Designing a minibinder against a bacterial acyl-CoA dehydrogenase/oxidase domain protein

The target is a bacterial acyl-CoA dehydrogenase/oxidase C-terminal domain-containing protein.

Target sequence: MVSFDFNRAFIALCAVGAALQSLEETVEYTKTRQAFGRPLAKFEGVSFQVAEHLTVLEGARLIAYKCLWLKDQGLPHTKESAMSKWLGPKAAVEAIHACLILHGHYGYNQESPLEQRMRDVIGLEIGDGPPEIMKGIVAREVYGREFMSYR

Starting minibinder sequence: MSLREVFRILSEEARNNSDFDFEDLMELAGENLEAMRILDYFFRYGFRHGMSFDEIIEYIIDVLRNGADEDELREVVRDHYSDIDEDEFDRLFR

The predicted pose of the binder on its target:
């Protein structure tokens, strides 16, 4: 039987993995794809998007690993589990979407895995506790039950 | 434990349970940080090679069941560190 908290951290890592791979492929694409006579990679509007998405994804990845480490230490980890579950898939959806935009026509066709990865990650975001439930868990850990919102 | 030792343990668990599935894999991953690292490598490898989420899960289980052959693990990890030379990789993959 698998702990609910571990399922959520693993789901986050799967989603982040799909997005990290998508970003890696997109980085290589932007080195060769041109706009206005320059590779896309030379526009800050492109490279800064990559940097921002990578940063958030690595953060989500580290939160998932922190959850697992806390479990190994016998320490409370419910908050980190919930944090990783809502952030991982959300960050992955946003990163893969940015990848699709940067690839243009080719990024949204049958020859590209980006469409399948997007569907996979959206499924991970919805399954095993949607974002609103996860955020409620985090808020409960921060404020305590006394200040829980009415739903 | 080393990455290789954990892989061997996961393979043994998969072979000893004919019904070994994704839930069992998640449970084992939740008990060991190195097991999670192995899965992370396999997911990155699978996505890079055009596999869907479900295909990657089947791939991992197939690899674990069909042997403790570290060649597949080595290939998967090597793919992640494809830009370093063989001597440097060997030091990483010990």
């Amino acid at each position: 039987m698998v702990s609910f908290d571990f399922n959520r951290a693993f789901i986050a890592l799967c989603a982040v993995g799909a997005a990290l791979q998508s970003l890696e492929e997109t980085v290589e694409y932007t080195k060769t794809r041109q706009a206005f006579g320059r590779p896309l990679a030379k526009f800050e509007g492109v490279s800064f998007q990559v940097a921002e998405h990578l940063t958030v994804l690595e953060g989500a990845r580290l939160i998932a690993y922190k959850c697992l480490w806390l479990k190994d230490q016998g320490l409370p980890h419910t908050k980190e589990s919930a944090m990783s579950k809502w952030l991982g898939p959300k960050a992955a959806v946003e990163a893969i979407h940015a990848c699709l935009i940067l690839h243009g026509h080719y990024g949204y066709n049958q020859e590209s895995p980006l469409e399948q990865r997007m569907r996979d990650v959206i499924g991970l975001e919805i399954g095993d506790g949607p974002p609103e439930i996860m955020k409620g868990i985090v808020a409960r850990e921060v404020y305590g039950r006394e200040f829980m919102s009415y739903r | 434990m080393s990455l290789r030792e954990v892989f061997r343990i996961l393979s043994e668990e998969a072979r000893n349970n004919s019904d070994f599935d994704f839930e069992d894999l998640m449970e084992l991953a939740g008990e060991n940080l190195e097991a999670m690292r192995i899965l992370d490598y396999f997911f990155r490898y699978g996505f890079r090679h055009g596999m869907s989420f479900d295909e990657i899960i089947e791939y991992i289980i197939d690899v674990l069941r069909n042997g403790a052959d570290e060649d597949e693990l080595r290939e998967v990890v090597r793919d992640h560190y494809s830009d370093i030379d063989e001597d440097e990789f060997d030091r990483l993959f010990r």

All structures here are predictions, and every change in binding is computed from them rather than measured.

1. The starting design is the first reference, the best design so far, from which each variant is made and against which it is judged. This variant carries E27I and F47S. Binder Glu27 touches target Met1 and Val2, while Phe47 lies against target Gly17, Ala18 and Gln21 and makes a backbone hydrogen bond with Arg117. The pair is predicted to be harmful. No reliable binding pose emerges. Serine probably cannot cover the surface that the ring did, though either replacement could be responsible.

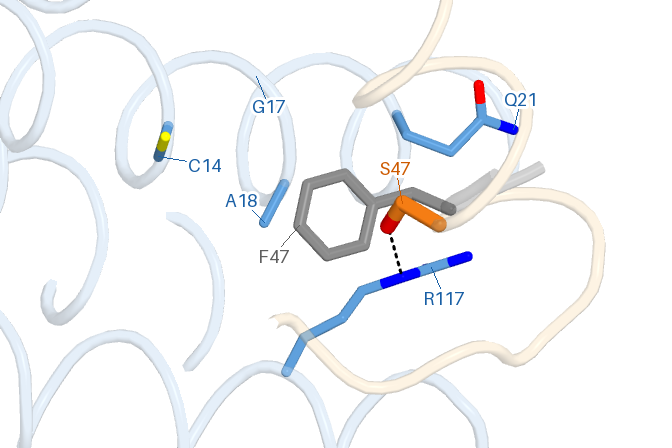
F47S near target Gly17, Ala18, Gln21 and Arg117, with the old side chain in gray, the new one in orange and target residues in blue. In every panel, a dashed line is a polar contact in that particular model; the text follows the consensus of the predictions, so the two can differ.

2. F47D changes the same binder ring, and F53L changes one in helix 4 that rests on target Cys14, Asp120 and Leu124. Together they are predicted to be harmful, and the binder cannot be placed with confidence. Burying a charged aspartate against glycine and alanine is a plausible cost, but its share cannot be separated from that of F53L.

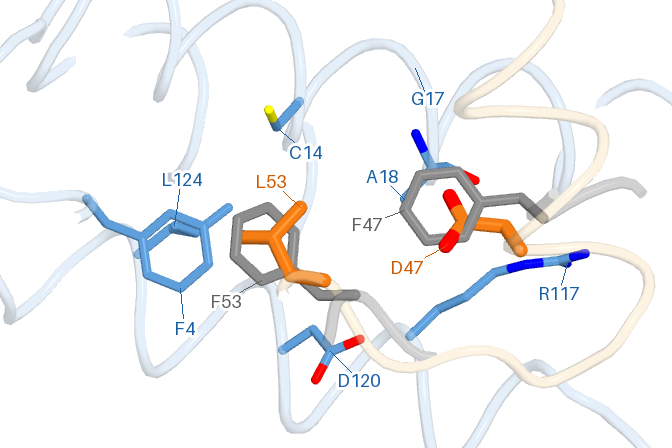
F47D and F53L with target Cys14, Gly17, Ala18, Asp120 and Leu124.

3. M26Y and G30Y put tyrosines into binder helix 2. Met26 contacts target Asn7 and Phe10, whereas Gly30 only grazes target Phe6, Leu68 and Lys71. The predicted effect is harmful. The modelled complex is too uncertain to show new contacts, but there may be too little room for two rings along this helix.

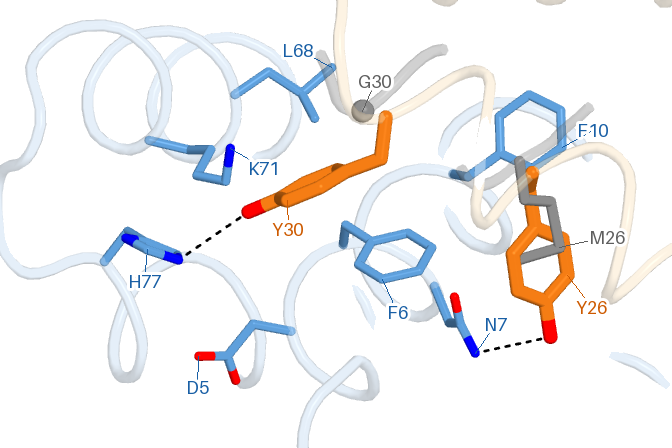
M26Y and G30Y among target Phe6, Asn7, Phe10, Leu68 and Lys71.

4. E23F and G30L place hydrophobic side chains at binder Gly30 and at Glu23, which brushes target Met1 and Val2. This combination is predicted to be harmful and yields no dependable pose. A lightly touching residue does not necessarily face an empty pocket, and leucine may crowd position 30, although E23F could also contribute.

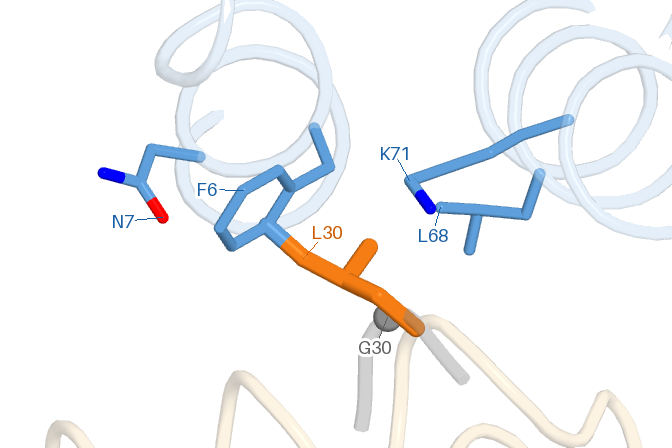
G30L beside target Phe6, Asn7, Leu68 and Lys71.

5. E27P replaces the binder glutamate beside target Met1 and Val2, and F43K replaces a helix 3 ring seated on target Phe10 and Cys14. The replacements are predicted to be harmful, leaving the binding arrangement unresolved. Both are chemically suspect: proline disrupts helical hydrogen bonding, and lysine brings a charge to a nonpolar patch.

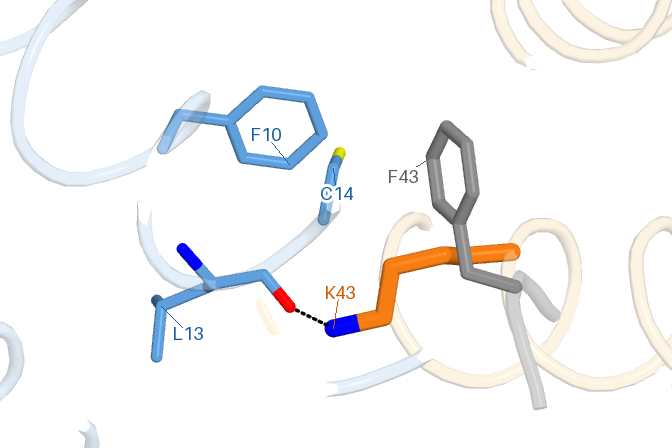
F43K facing target Phe10, Leu13 and Cys14.

6. M26G removes the binder side chain that lies against target Asn7 and Phe10. It is predicted to be helpful, and the variant becomes the reference. Gly26 only skims target Phe6, Asn7 and Phe10, but binder Phe22 gains contact with target Ile11. Less bulk may let helix 2 settle more favorably, which would also fit the tyrosine result in variant 3.

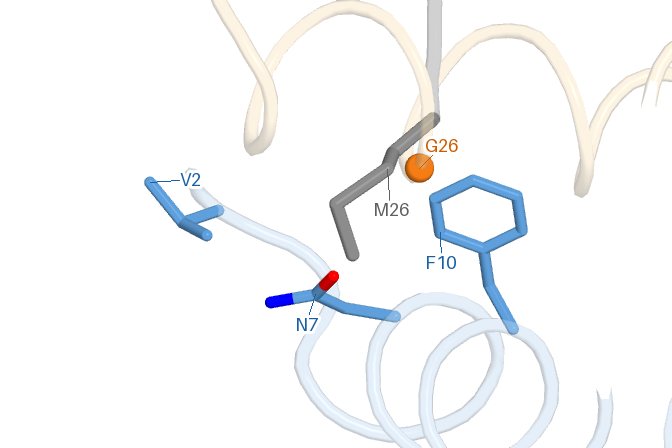
M26G near target Val2, Asn7 and Phe10.

7. M36I and D40P both fall in binder helix 3. In the starting complex, Met36 nestles among target Phe10, Leu13, Tyr65 and Leu68, and Asp40 forms a salt bridge with target Arg61 and a hydrogen bond with Tyr65. The pair is predicted to be very harmful. No trustworthy pose is found. Proline removes the acid and probably distorts the helix, while branched isoleucine may fit less well than flexible methionine.

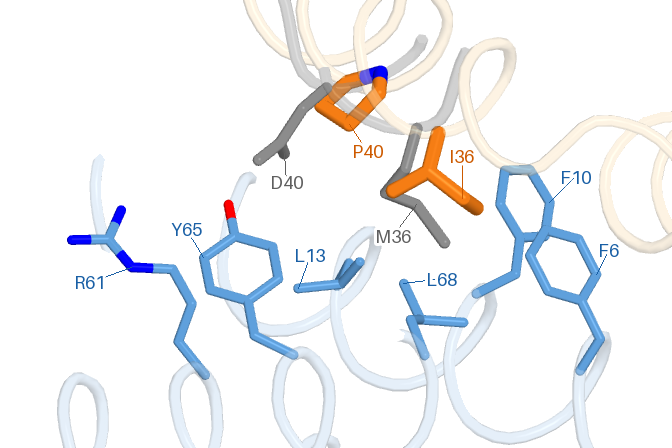
M36I and D40P with target Phe10, Leu13, Arg61, Tyr65 and Leu68.

8. R48K is combined with I57V. Binder Arg48 leans on target Gln21 and forms a salt bridge with Glu24, while binder Ile57 has no consistent target contact. Predicted to be very helpful, both replacements enter the reference. Lys48 keeps the Gln21 contact without the salt bridge, and Val57 stays off the interface. These contacts do not explain the large gain, and neither replacement can be credited alone.

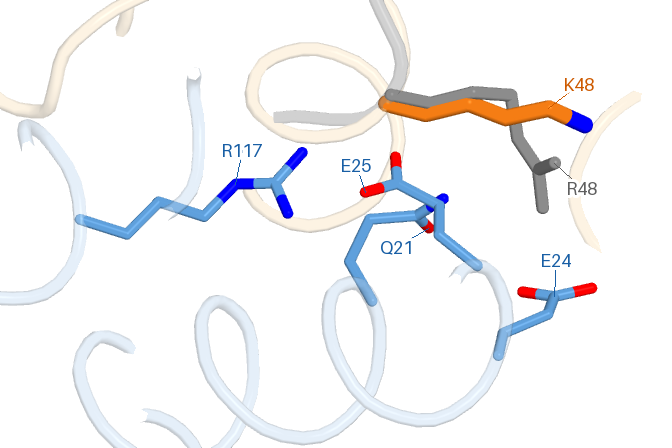
R48K beside target Gln21, Glu24, Glu25 and Arg117.

9. D40E lengthens the binder acid that engages target Arg61 and Tyr65, and I60V shortens a helix 4 residue with no stable target contact. The variant is predicted to be helpful and becomes the new reference. Glu40 retains both polar interactions and adds packing against target Leu13 and Tyr65. Binder Glu31 also gains a backbone hydrogen bond with target Lys71. Glutamate's extra methylene plausibly improves the fit, though I60V may contribute.

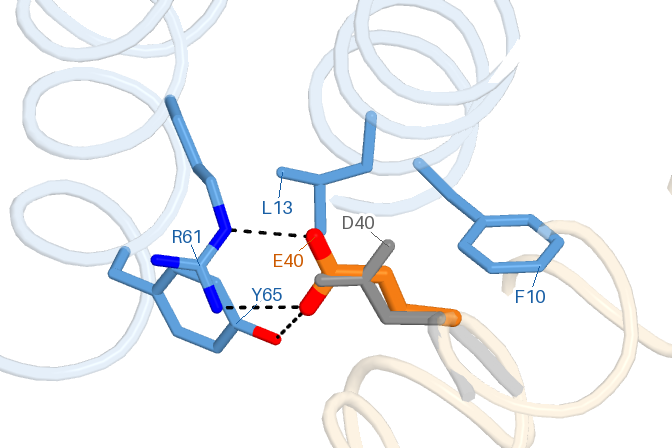
D40E among target Phe10, Leu13, Arg61 and Tyr65.

10. Y41K replaces a tyrosine in binder helix 3 that makes no lasting contact with the target. The change is predicted to be harmful. Lys41 is no more engaged, and binder Arg37 actually gains contact with target Tyr65, so the interface offers no clear explanation. The tyrosine may support the binder's own fold.

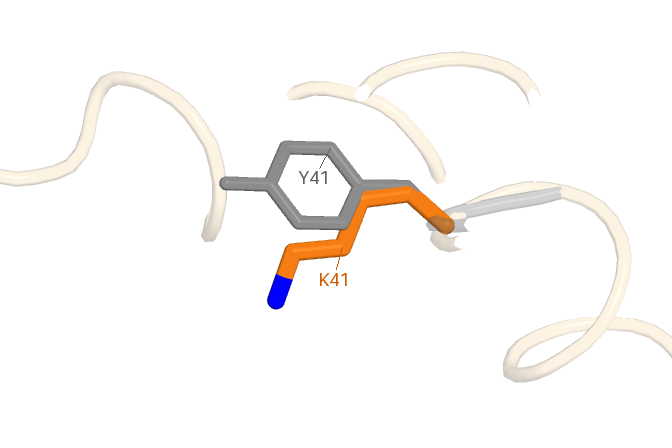
Y41K, with no target residue near enough to be drawn.

11. E23S and A29G shorten two residues of binder helix 2. Glu23 lightly touches target Asn7, and Ala29 sits against target Phe10. Their joint effect is predicted to be harmful. Ser23 remains marginal, and Gly29 loses Phe10. Binder Leu25 and Asn32 pick up contacts, but Phe22 leaves target Ile11 and Cys14, and Gly30 loses its backbone hydrogen bond with target Lys71. Removing alanine's methyl group may both weaken packing and loosen the helix.

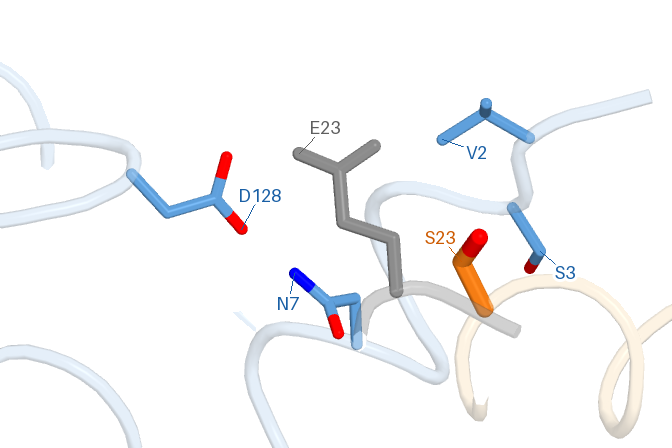
E23S near target Val2, Ser3, Asn7 and Asp128.

12. D21S alters a binder loop residue that has no regular partner on the target. It is predicted to be harmless, with about the same result as the reference, which is kept. Ser21 finds no partner either, suggesting that the charge here matters little.

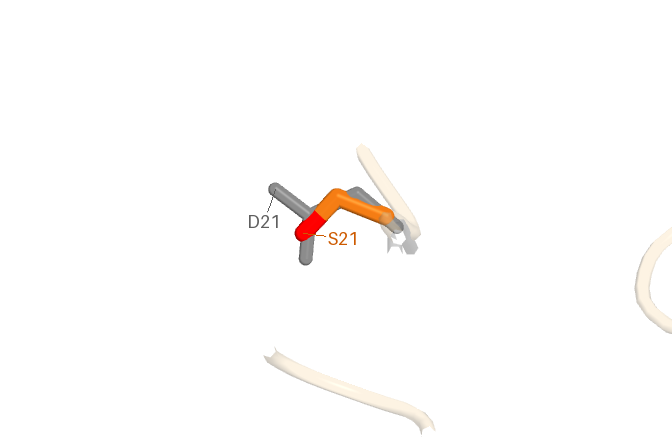
D21S, with no target residue within drawing distance.

13. A35V accompanies F53L. Binder Ala35 lies off the interface, while Phe53 covers target Cys14, Asp120 and Leu124. The prediction is that the pair is harmful. Val35 makes no steady contact. Leu53 keeps the packing against Asp120 and Leu124 and the backbone hydrogen bond with Asp120, but no longer reaches Cys14. Binder Glu31 also loses its bond with target Lys71. The ring's reach probably matters, consistent with variant 2, although neither variant isolates F53L.

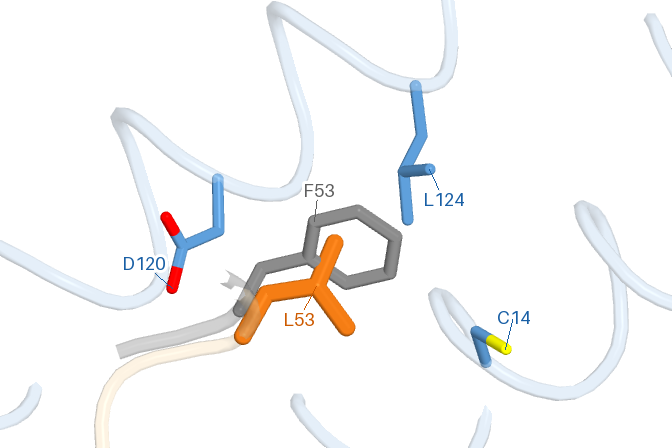
F53L against target Cys14, Asp120 and Leu124.

14. E23S is now made alone, at the binder glutamate that grazes target Asn7. The replacement is predicted to be harmless, and the reference is unchanged. Ser23 hydrogen-bonds to Asn7 and binder Arg37 meets target Tyr65, while binder Phe22 loses target Cys14. These shifts may cancel or simply count for little. The result points to A29G as the likelier cause of the harm in variant 11.

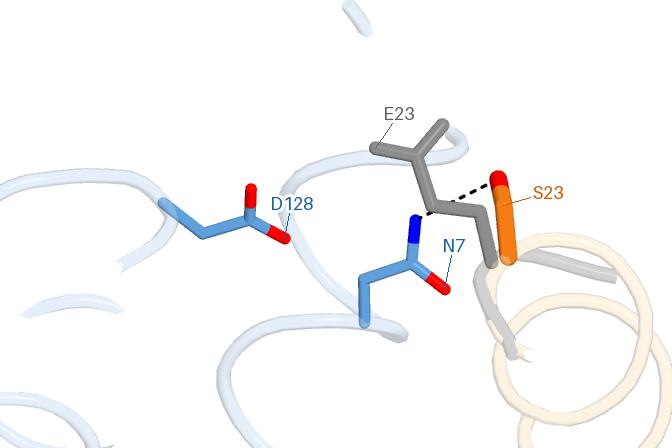
E23S with target Asn7 and Asp128.

15. E40R reverses the charge of binder Glu40, which touches target Leu13, hydrogen-bonds to Tyr65 and pairs with Arg61. This is predicted to be very harmful. Arg40 still contacts and bonds to Tyr65, but it loses Leu13 and puts a positive charge beside Arg61. Binder Phe22, Glu31 and Met36 lose their contacts with target Cys14, Lys71 and Tyr65, respectively. Turning a salt bridge into a repulsion is the likely cause.

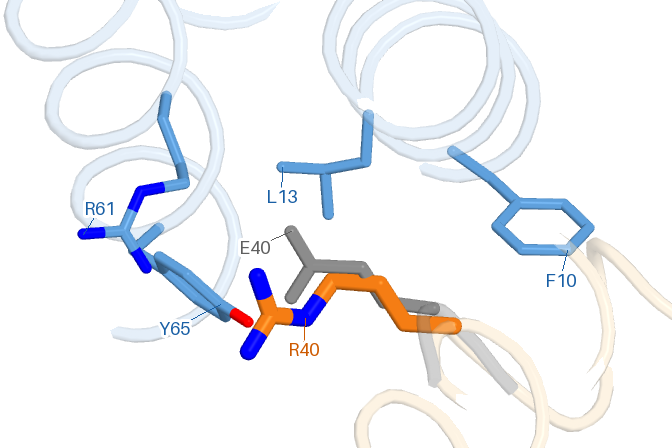
E40R facing target Phe10, Leu13, Arg61 and Tyr65.

16. G26Q adds a binder side chain where glycine skims target Phe6, Asn7 and Phe10, and E40D shortens the acid lying against target Leu13, Arg61 and Tyr65. The combination is predicted to be harmful. Gln26 presses against target Asn7, Phe10 and Ile11, while Asp40 keeps its polar interactions but loses its packing. Either replacement could be responsible, and the result fits the apparent preferences for little bulk at 26 and the longer acid at 40.

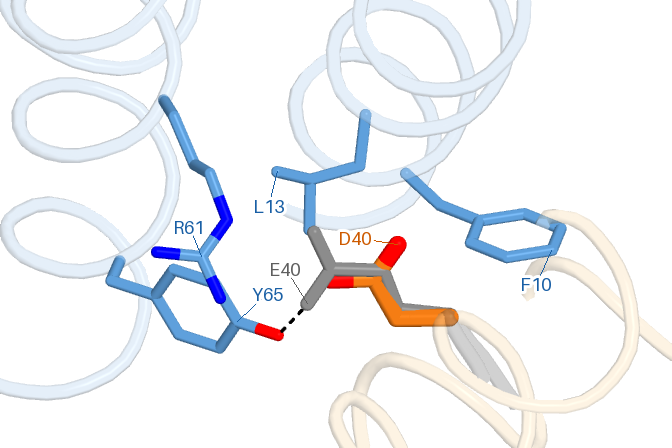
E40D beside target Phe10, Leu13, Arg61 and Tyr65.

17. A29G is paired with L33I. Binder Ala29 rests on target Phe10, and Leu33 on target Leu68. A harmful effect is predicted. Ile33 keeps Leu68 and adds target Tyr65, Trp69 and a backbone hydrogen bond with Asp72, and binder Asn32 gains contacts too. However, Gly29 loses Phe10, binder Phe22 loses target Cys14, and binder Gly30 and Glu31 lose their bonds with target Lys71. As in variant 11, the new contacts apparently cannot make up for disturbing helix 2, though a cost from L33I is not excluded.

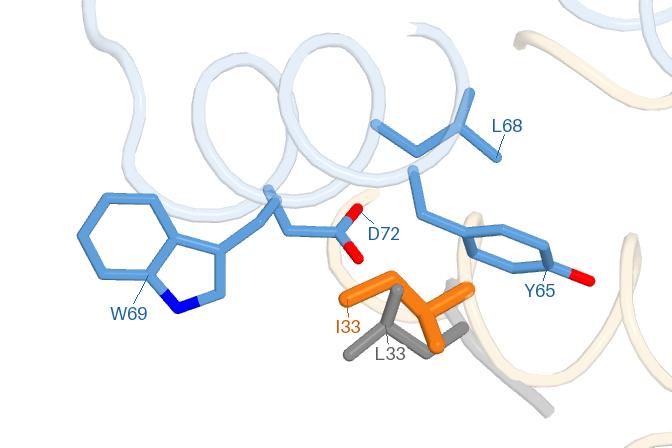
L33I among target Tyr65, Leu68, Trp69 and Asp72.

18. E23S is joined by E88D. Binder Glu23 brushes target Asn7, and Glu88, in binder helix 6, has no persistent target contact. Together they are predicted to be harmless, and the reference stands. Ser23 only grazes Asn7 this time, and Asp88 remains unengaged. Binder Met36 gains target Ala9 as binder Phe22 loses target Cys14. Both replaced positions seem peripheral enough to tolerate these polar exchanges.

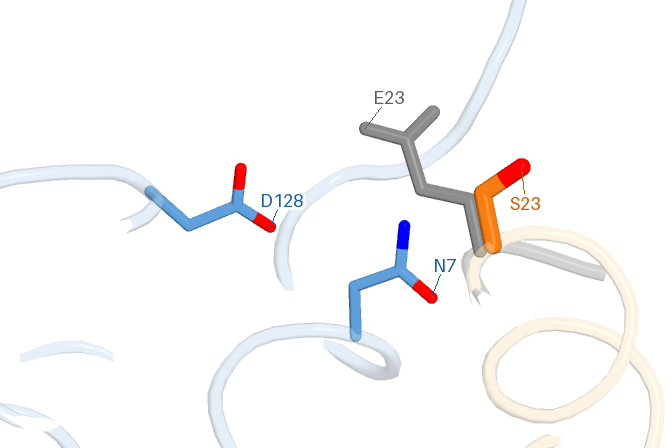
E23S alongside target Asn7 and Asp128.

The best design overall is variant 9, which carries M26G, D40E, R48K, I57V and I60V. It is predicted to bind far better than the starting design, and its interface is modelled with confidence.

Final sequence: MSLREVFRILSEEARNNSDFDFEDLGELAGENLEAMRILEYFFRYGFKHGMSFDEIVEYVIDVLRNGADEDELREVVRDHYSDIDEDEFDRLFR

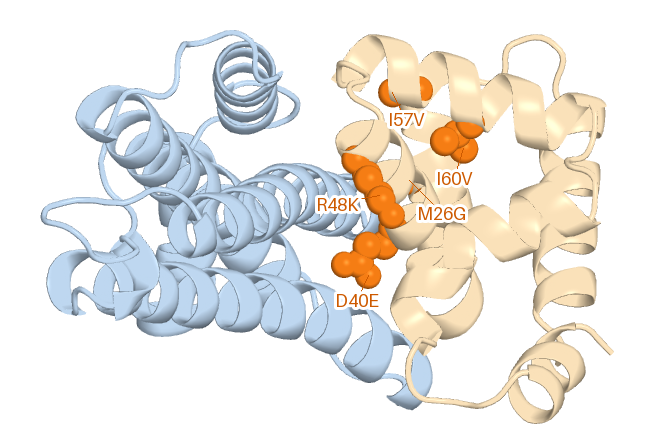
The whole final complex, with the target in pale blue, the binder in pale orange and side chains that differ from the start as orange spheres.

Against this target, the predictions favor a hydrophobic binder face laid along the target helix that carries Phe10 and Cys14. Binder Phe22, Ala29, Leu39 and Phe43 gather around target Phe10. Binder Phe47 covers the small target residues Gly17 and Ala18, and Phe53 spans target Cys14, Asp120 and Leu124. Binder Leu33 and Met36 supply aliphatic packing around target Leu68.

The clearest polar preference is for an acid at binder position 40, opposite target Arg61 and Tyr65, with glutamate apparently fitting better than aspartate. Binder Arg44 engages target Gln21 and Glu24, while Gly30 and Glu31 make backbone hydrogen bonds with target Lys71. In the binder, the predictions also favor glycine at 26, tyrosine over lysine at 41, and Lys48 together with Val57.

They weigh most clearly against a positive charge at binder position 40. On the less certain evidence of paired replacements, they also disfavor proline in the contacting helices, bulk at 26 and 30, glycine at 29, and loss of the aromatic rings at 43, 47 and 53.